Client: The target is the putative mRNA interferase YoeB: MYTLYYTHDAKKDFKKIIKSNHKEICLQLLDLITQNPFQTPPPYKKLLGEHVGMYSRRINIQHRLFYEVDEKNKRIKILRMWNHYYDN
The starting nanobody is: ELQLVESGGGLVQAGGSLTVSCAASGFTSDLAIMHWSRQAPGKERELVATIYLSGTIKYADTVKGRFTISRDNAKNTLYLQMNSLKPEDTAMYYCAREDIENFEPIYWGQGTQVTVSG

The predicted pose of the binder on its target:
């Protein structure tokens, strides 16, 4: 089981998420990546270019969960979960 | 000021039942992953039962159908009901909590001993 930790931006995004209609799907995705950050289905994207090392999962049409995985230390850095800033 | 205190351990005969509890204090959020783990002498700590953020519950195969994890958020207490106990269930039982909102490492209790004889 992985340990999650959050950037400042991710913490702000989380406060918006818990007040939104997207709370349940976001919590399910966090539970899923805690168990296995590479679980499929559902699909994930491995980002390229300047965001290499990041992963993206779909919350809905507008929002994405972005994270990095430290497999050696069993930790996951949550980067963003509001909008799709890096999903190019 | 943040504490997890396990209780309810003891000696029980094989085939018997026992419930252990974990009282949490100082935590301000309901959004946490909580679990029971156990460690027998000379063995590594193993995950026993987990309640995830969504409320999804998972058990280790070795305890599935015999153990029930639950929580009471009003009392900030996590429970593990253990039925049909076996000598191989003998271990120190630890409660753990990972708060999703606080950037904090996982918190562990000090443990409660469960000993199954017979």
């Amino acid at each position: 089981m992985y340990t999650l930790y959050y950037t400042h931006d991710a913490k702000k995004d989380f406060k918006k998420i818990i007040k939104s209609n997207h709370k349940e799907i976001c919590l399910q995705l966090l539970d899923l990546i805690t168990q296995n950050p590479f679980q499929t289905p559902p699909p994930y994207k491995k980002l390229l270019g300047e965001h290499v090392g990041m992963y993206s999962r779909r919350i809905n049409i507008q929002h994405r969960l972005f994270y990095e995985v430290d497999e050696k230390n069993k930790r996951i850095k949550i980067l963003r979960m509001w909008n799709h800033y890096y999903d190019n | 000021e943040l504490q997890l205190v396990e209780s309810g351990g003891g000696l029980v005969q094989a085939g018997g039942s026992l419930t252990v509890s974990c009282a949490a204090s100082g935590f301000t959020s309901d959004l946490a992953i909580m679990h029971w783990s156990r460690q027998a002498p000379g063995k590594e700590r193993e995950l026993v039962a987990t309640i995830y953020l969504s409320g999804t519950i998972k058990y280790a195969d070795t305890v599935k159908g015999r153990f029930t994890i639950s929580r009471d958020n009003a009392k900030n207490t996590l429970y593990l009901q253990m039925n049909s106990l076996k000598p191989e269930d003998t271990a120190m039982y630890y409660c753990a909590r990972e708060d999703i909102e606080n950037f904090e490492p996982i918190y562990w209790g000090q443990g409660t001993q469960v000993t199954v004889s017979g």
How does it sit on the target?

Consultant: All the structures and outcomes here are computed predictions, and none is a measurement. Numbering runs sequentially along each chain, without an antibody scheme.

In the binder's CDR1, L31 lies against target F14, I33 against T34 and H35 against M1. In CDR2, Y52 nestles among target M1, D31 and Q35, while L53 meets target L27, L30 and D31. Both L53, through its backbone, and S54 hydrogen-bond to D31. In CDR3, E98 touches target T3 and hydrogen-bonds to the backbone of L4. Binder I100 covers target Y6 and F14, E101 also reaches F14, and F103 lies along target Y5, Y6 and T7.

Client: Taking that as the working design, what does L53G do?

Consultant: It is predicted to be strongly deleterious. The leucine rests on L27, L30 and D31 of a target helix, and with glycine the binder has no reliable placement. Glycine could still offer the backbone hydrogen bond, so lost hydrophobic packing or a looser loop is the likelier cause.

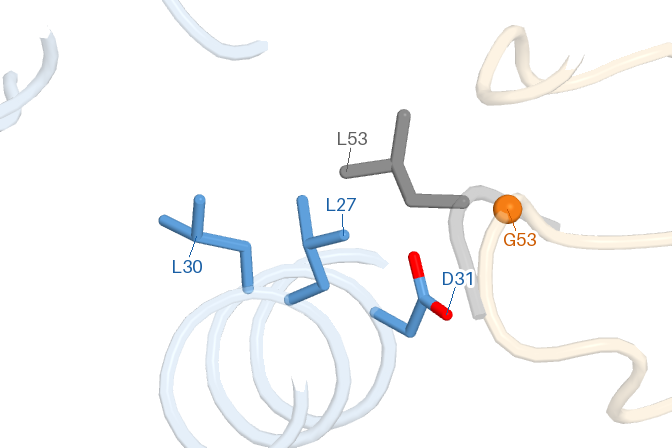
L53G beside target L27, L30 and D31, with the old side chain gray, the new residue orange and the target's residues blue. The close-ups each come from a single predicted structure, whose polar contacts are dashed; a bond that most other predictions lack is treated as absent in the text.

Client: What about I33N together with F103Y?

Consultant: The pair brings a large predicted loss. A polar amide replaces the isoleucine against target T34, and the ring along target Y5, Y6 and T7 acquires a hydroxyl. No convincing complex emerges. Either substitution could upset nonpolar packing, and this variant cannot separate them.

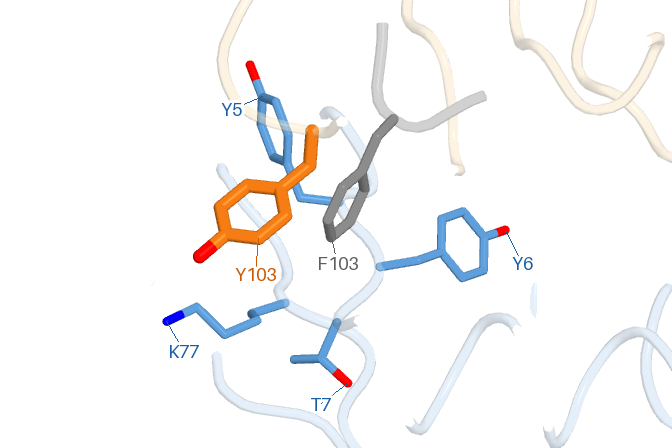
F103Y with target Y5, Y6, T7 and K77.

Client: And Y52S?

Consultant: That variant is predicted to bind much more weakly. Tyrosine spans target M1, D31 and Q35, whereas the serine variant finds no dependable fit. Serine retains a hydroxyl, which suggests that the missing ring is what matters.

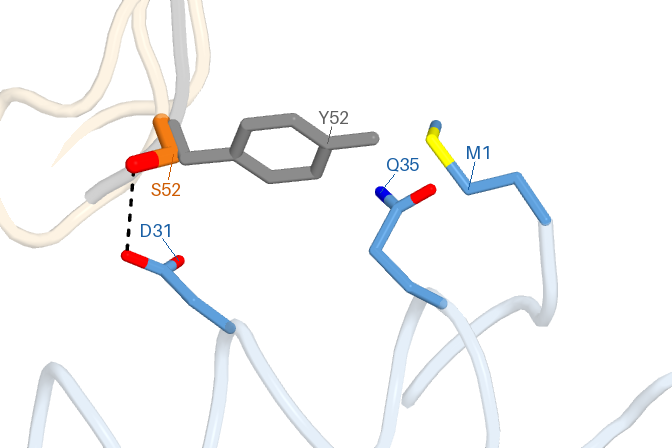
Y52S with target M1, D31 and Q35.

Client: How does Y52T fare alongside F103I?

Consultant: Together they are predicted to be severely damaging. The rings facing target M1, D31 and Q35 in one place, and Y5, Y6 and T7 in the other, give way to smaller, beta-branched side chains. The binder's position becomes uncertain, and this result alone cannot apportion the blame.

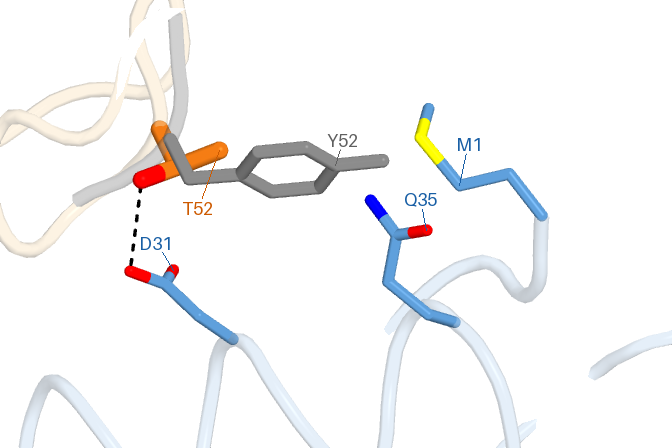
Y52T, from the paired substitution, with target M1, D31 and Q35.

Client: What happens with Y52K?

Consultant: The predicted loss is large. Lysine could in principle pair with target D31, but no well-defined arrangement replaces the tyrosine's contacts there and at M1 and Q35. A flexible, charged chain is probably a poor stand-in for a flat ring.

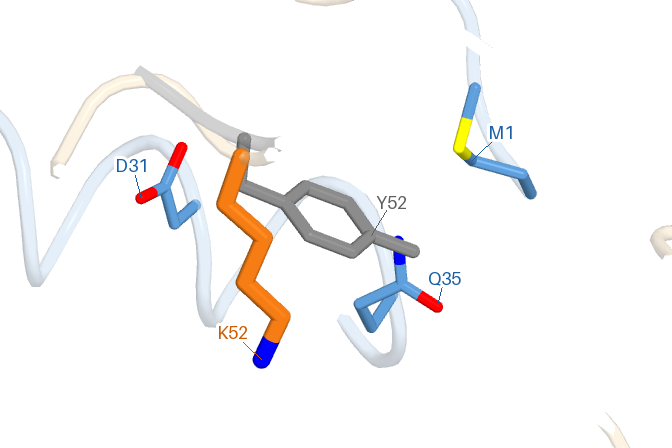
Y52K beside target M1, D31 and Q35.

Client: What about E101A?

Consultant: It is predicted to be neutral, and the working design keeps E101. This CDR3 glutamate leans on target F14, while alanine makes no lasting contact. The interaction seems dispensable, perhaps because binder L31 and I100 also cover F14.

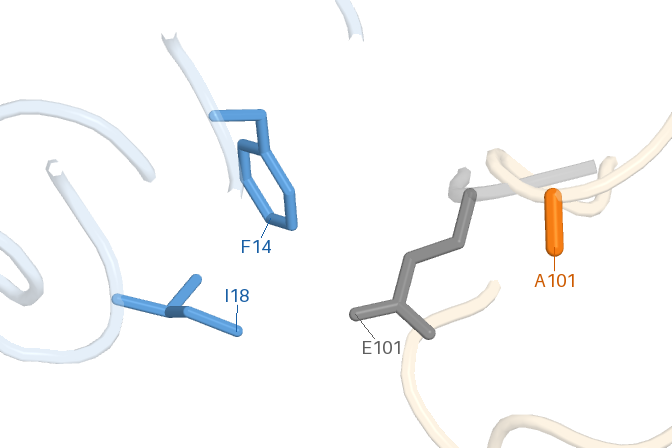
E101A with target F14 and I18.

Client: And E98W?

Consultant: That substitution is predicted to be deleterious. Glutamate sits against target T3 and hydrogen-bonds to the L4 backbone, and with tryptophan the binder cannot be placed with confidence. An exposed strand backbone generally suits a polar partner, and the bulky indole may be unable to fit or reproduce that bond.

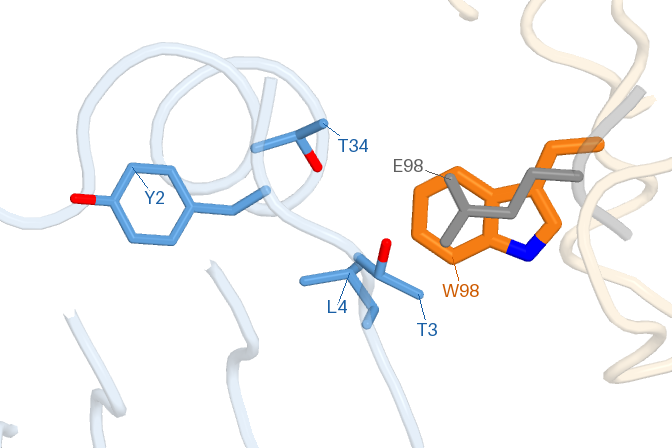
E98W with target Y2, T3, L4 and T34.

Client: What does Y52G give?

Consultant: The variant is predicted to bind more weakly. No side chain remains to reach target M1, D31 and Q35, and the binding mode is unresolved. The contacts do not explain why the loss is smaller than with serine or lysine.

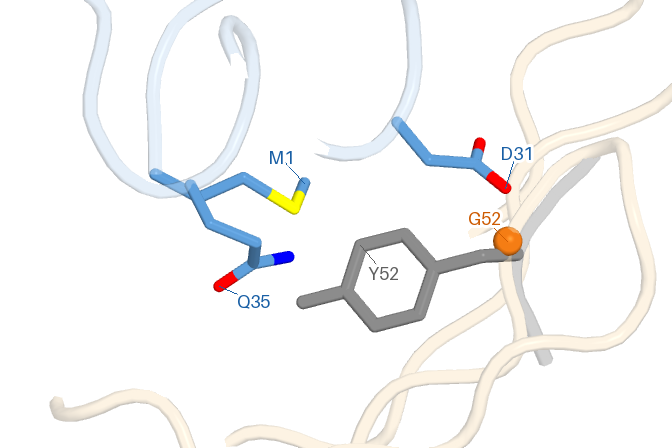
Y52G beside target M1, D31 and Q35.

Client: How about F103L?

Consultant: It is predicted to be tolerated, with no real change, and is not carried forward. Phenylalanine lies along target Y5, Y6 and T7, while leucine has no persistent contact with the target. That ring apparently contributes less than its contacts suggest.

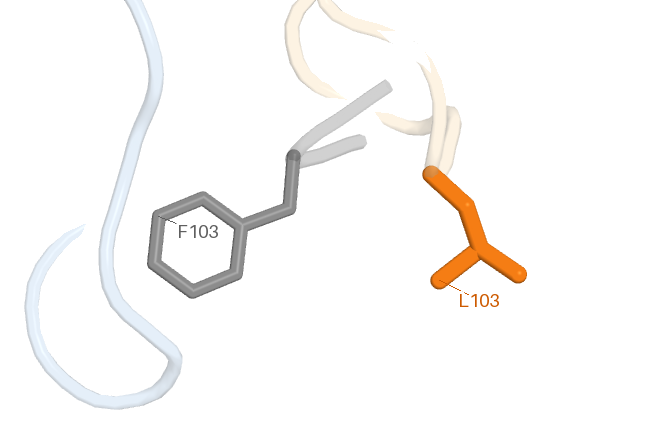
F103L, with the old binder laid onto the new pose and no target residue close enough to be drawn.

Client: And Y52T on its own?

Consultant: It is predicted to be strongly deleterious. Threonine is probably too short to cover target M1, D31 and Q35 as tyrosine does, and no trustworthy fit appears. This substitution is enough to account for the loss seen alongside F103I, though it does not show that F103I is harmless.

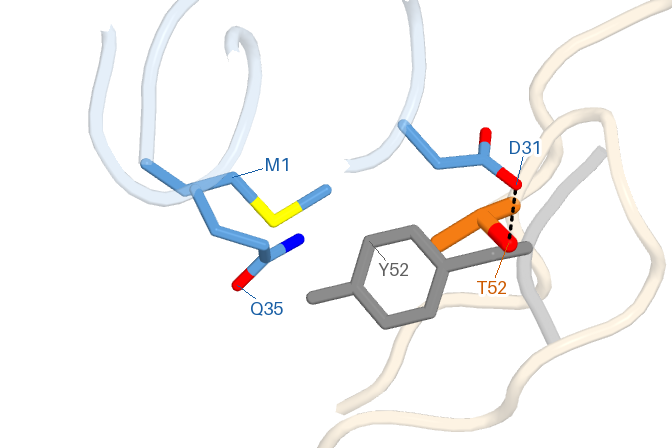
Y52T alone, with target M1, D31 and Q35.

Client: What about Y52E?

Consultant: Much weaker binding is predicted. The ring against target M1, D31 and Q35 is gone, and the complex has no clear geometry. A negative charge beside D31 may add repulsion, but uncharged and positive replacements also fare badly, so ring loss is the simpler explanation.

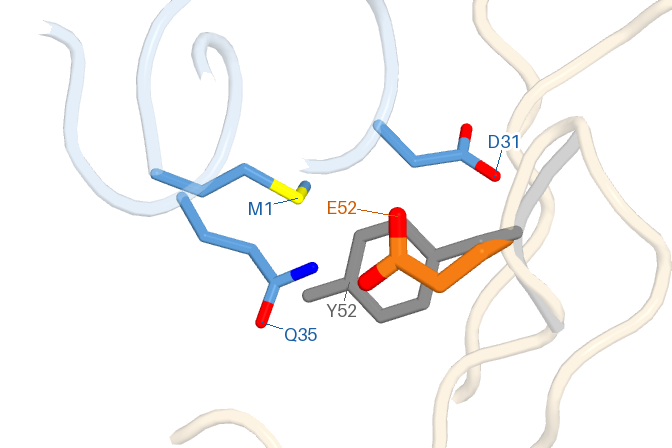
Y52E, with the variant laid onto the earlier design's pose, beside target M1, D31 and Q35.

Client: What do Y52F and I106L do together?

Consultant: They are predicted to be strongly beneficial, and both enter the working design. F52 keeps the contacts with target M1, D31 and Q35 and also reaches T34. In CDR3, L106 settles against target T3, where isoleucine has no consistent contact.

Phenylalanine preserves the flat ring, and dropping the hydroxyl may let it sit more snugly. Leucine branches farther from the backbone than isoleucine, which may help it reach the strand. Neither substitution appears alone, so the credit belongs to the pair.

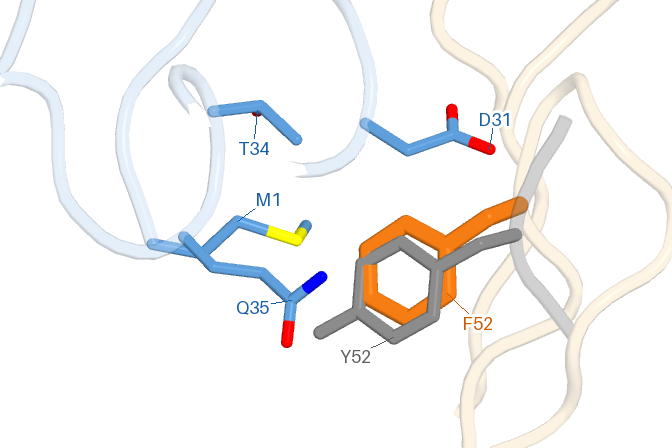
Y52F with target M1, D31, T34 and Q35.

Client: From that working design, what does F52I do?

Consultant: It brings a large predicted loss. Phenylalanine touches target M1, D31, T34 and Q35, while the isoleucine variant lacks a credible placement. Hydrophobicity alone therefore seems insufficient, and the site appears to need the breadth and flatness of a ring.

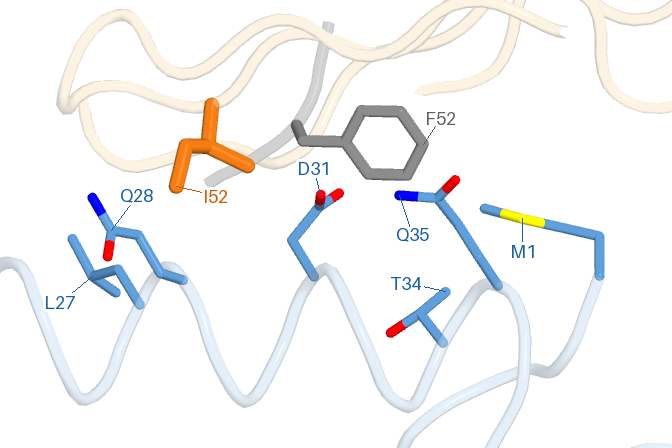
F52I with target M1, L27, Q28, D31, T34 and Q35.

Client: And L53I?

Consultant: It is predicted to be severely damaging, so L53 stays. Like leucine, isoleucine meets target L27 and L30 and makes the backbone hydrogen bond to D31, and it also presses against D31. Elsewhere, though, binder I100 loses contact with target Y6. Beta-branching may shift the binder enough to disturb CDR3, but the local contacts do not explain so large an effect.

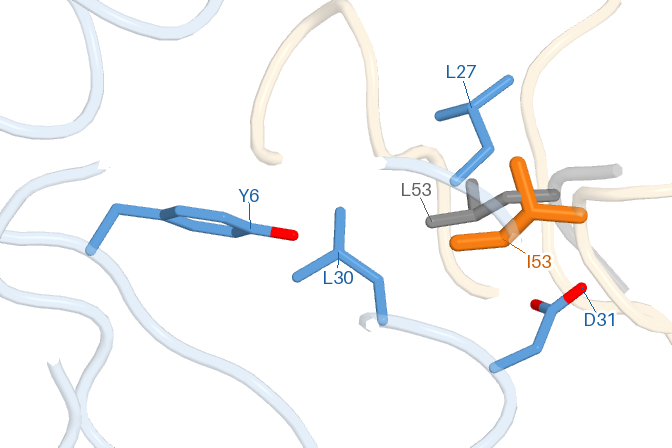
L53I with target Y6, L27, L30 and D31.

Client: What happens with E98N?

Consultant: This variant is predicted to bind more tightly and becomes the working design. Asparagine keeps the contact with target T3 and the hydrogen bond to the L4 backbone, and now also rests against L4. A shorter, neutral amide plausibly fits this strand more closely and avoids the cost of partly burying a charge.

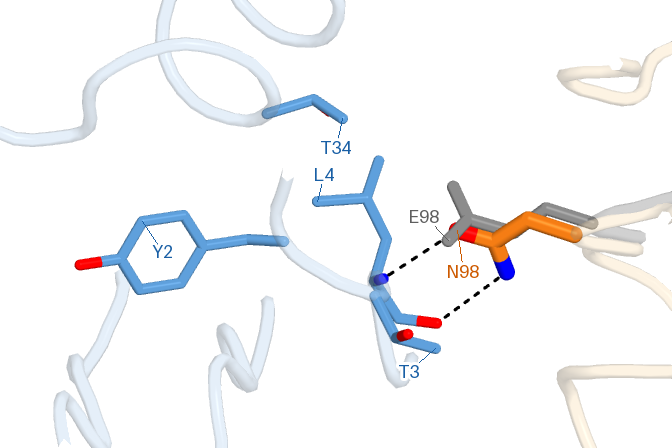
E98N with target Y2, T3, L4 and T34.

Client: How about L31Y?

Consultant: It is predicted to be advantageous and joins the working design. Leucine at this CDR1 position touches only target F14. Tyrosine keeps that contact, extends to target I18, K23 and L27, and hydrogen-bonds to K23. The ring probably covers more of the hydrophobic patch between the helices, with its hydroxyl suited to the polar rim.

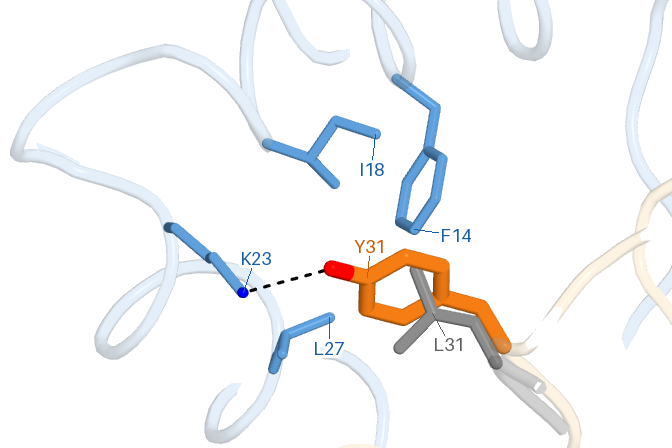
L31Y with target F14, I18, K23 and L27.

Client: Which design comes out best overall?

Consultant: The one carrying L31Y, Y52F, E98N and I106L, which shows a large predicted gain over the start and has a confidently modelled interface: ELQLVESGGGLVQAGGSLTVSCAASGFTSDYAIMHWSRQAPGKERELVATIFLSGTIKYADTVKGRFTISRDNAKNTLYLQMNSLKPEDTAMYYCARNDIENFEPLYWGQGTQVTVSG

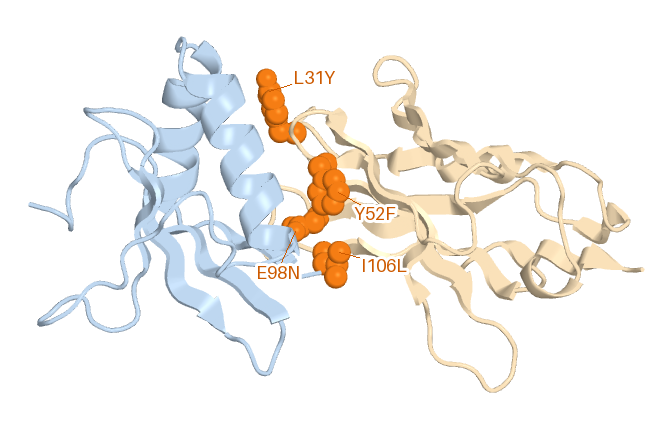
The whole final complex, with the target pale blue, the binder pale orange and the side chains that differ from the start as orange spheres.

Client: So what does this target want from a binder?

Consultant: The predictions favor a closely fitted CDR2 on the target helix around D31. That means an aromatic ring at binder position 52, against target M1, D31 and Q35, and leucine at 53 against L27 and L30, with binder S54 and the backbone of 53 hydrogen-bonding to D31. They also favor tyrosine at 31 across target F14, I18, K23 and L27, and a small neutral amide at 98 on the L4 backbone. Leucine at 106, against target T3, is favored in company with F52.

In the final model, binder I33 adds packing on target L4 and T34, I100 on Y6 and F14, and P105 on T3 and Y5. Binder H35, L47 and T50 gather around target M1, and binder E104 forms a salt bridge with target R75. No variant isolates these supporting contacts. Positions 101 and 103 look more forgiving, at least toward alanine and leucine respectively.

The predictions argue against small, charged or branched aliphatic replacements for the ring at 52, glycine or isoleucine at 53, tryptophan at 98, and the combination of I33N with F103Y.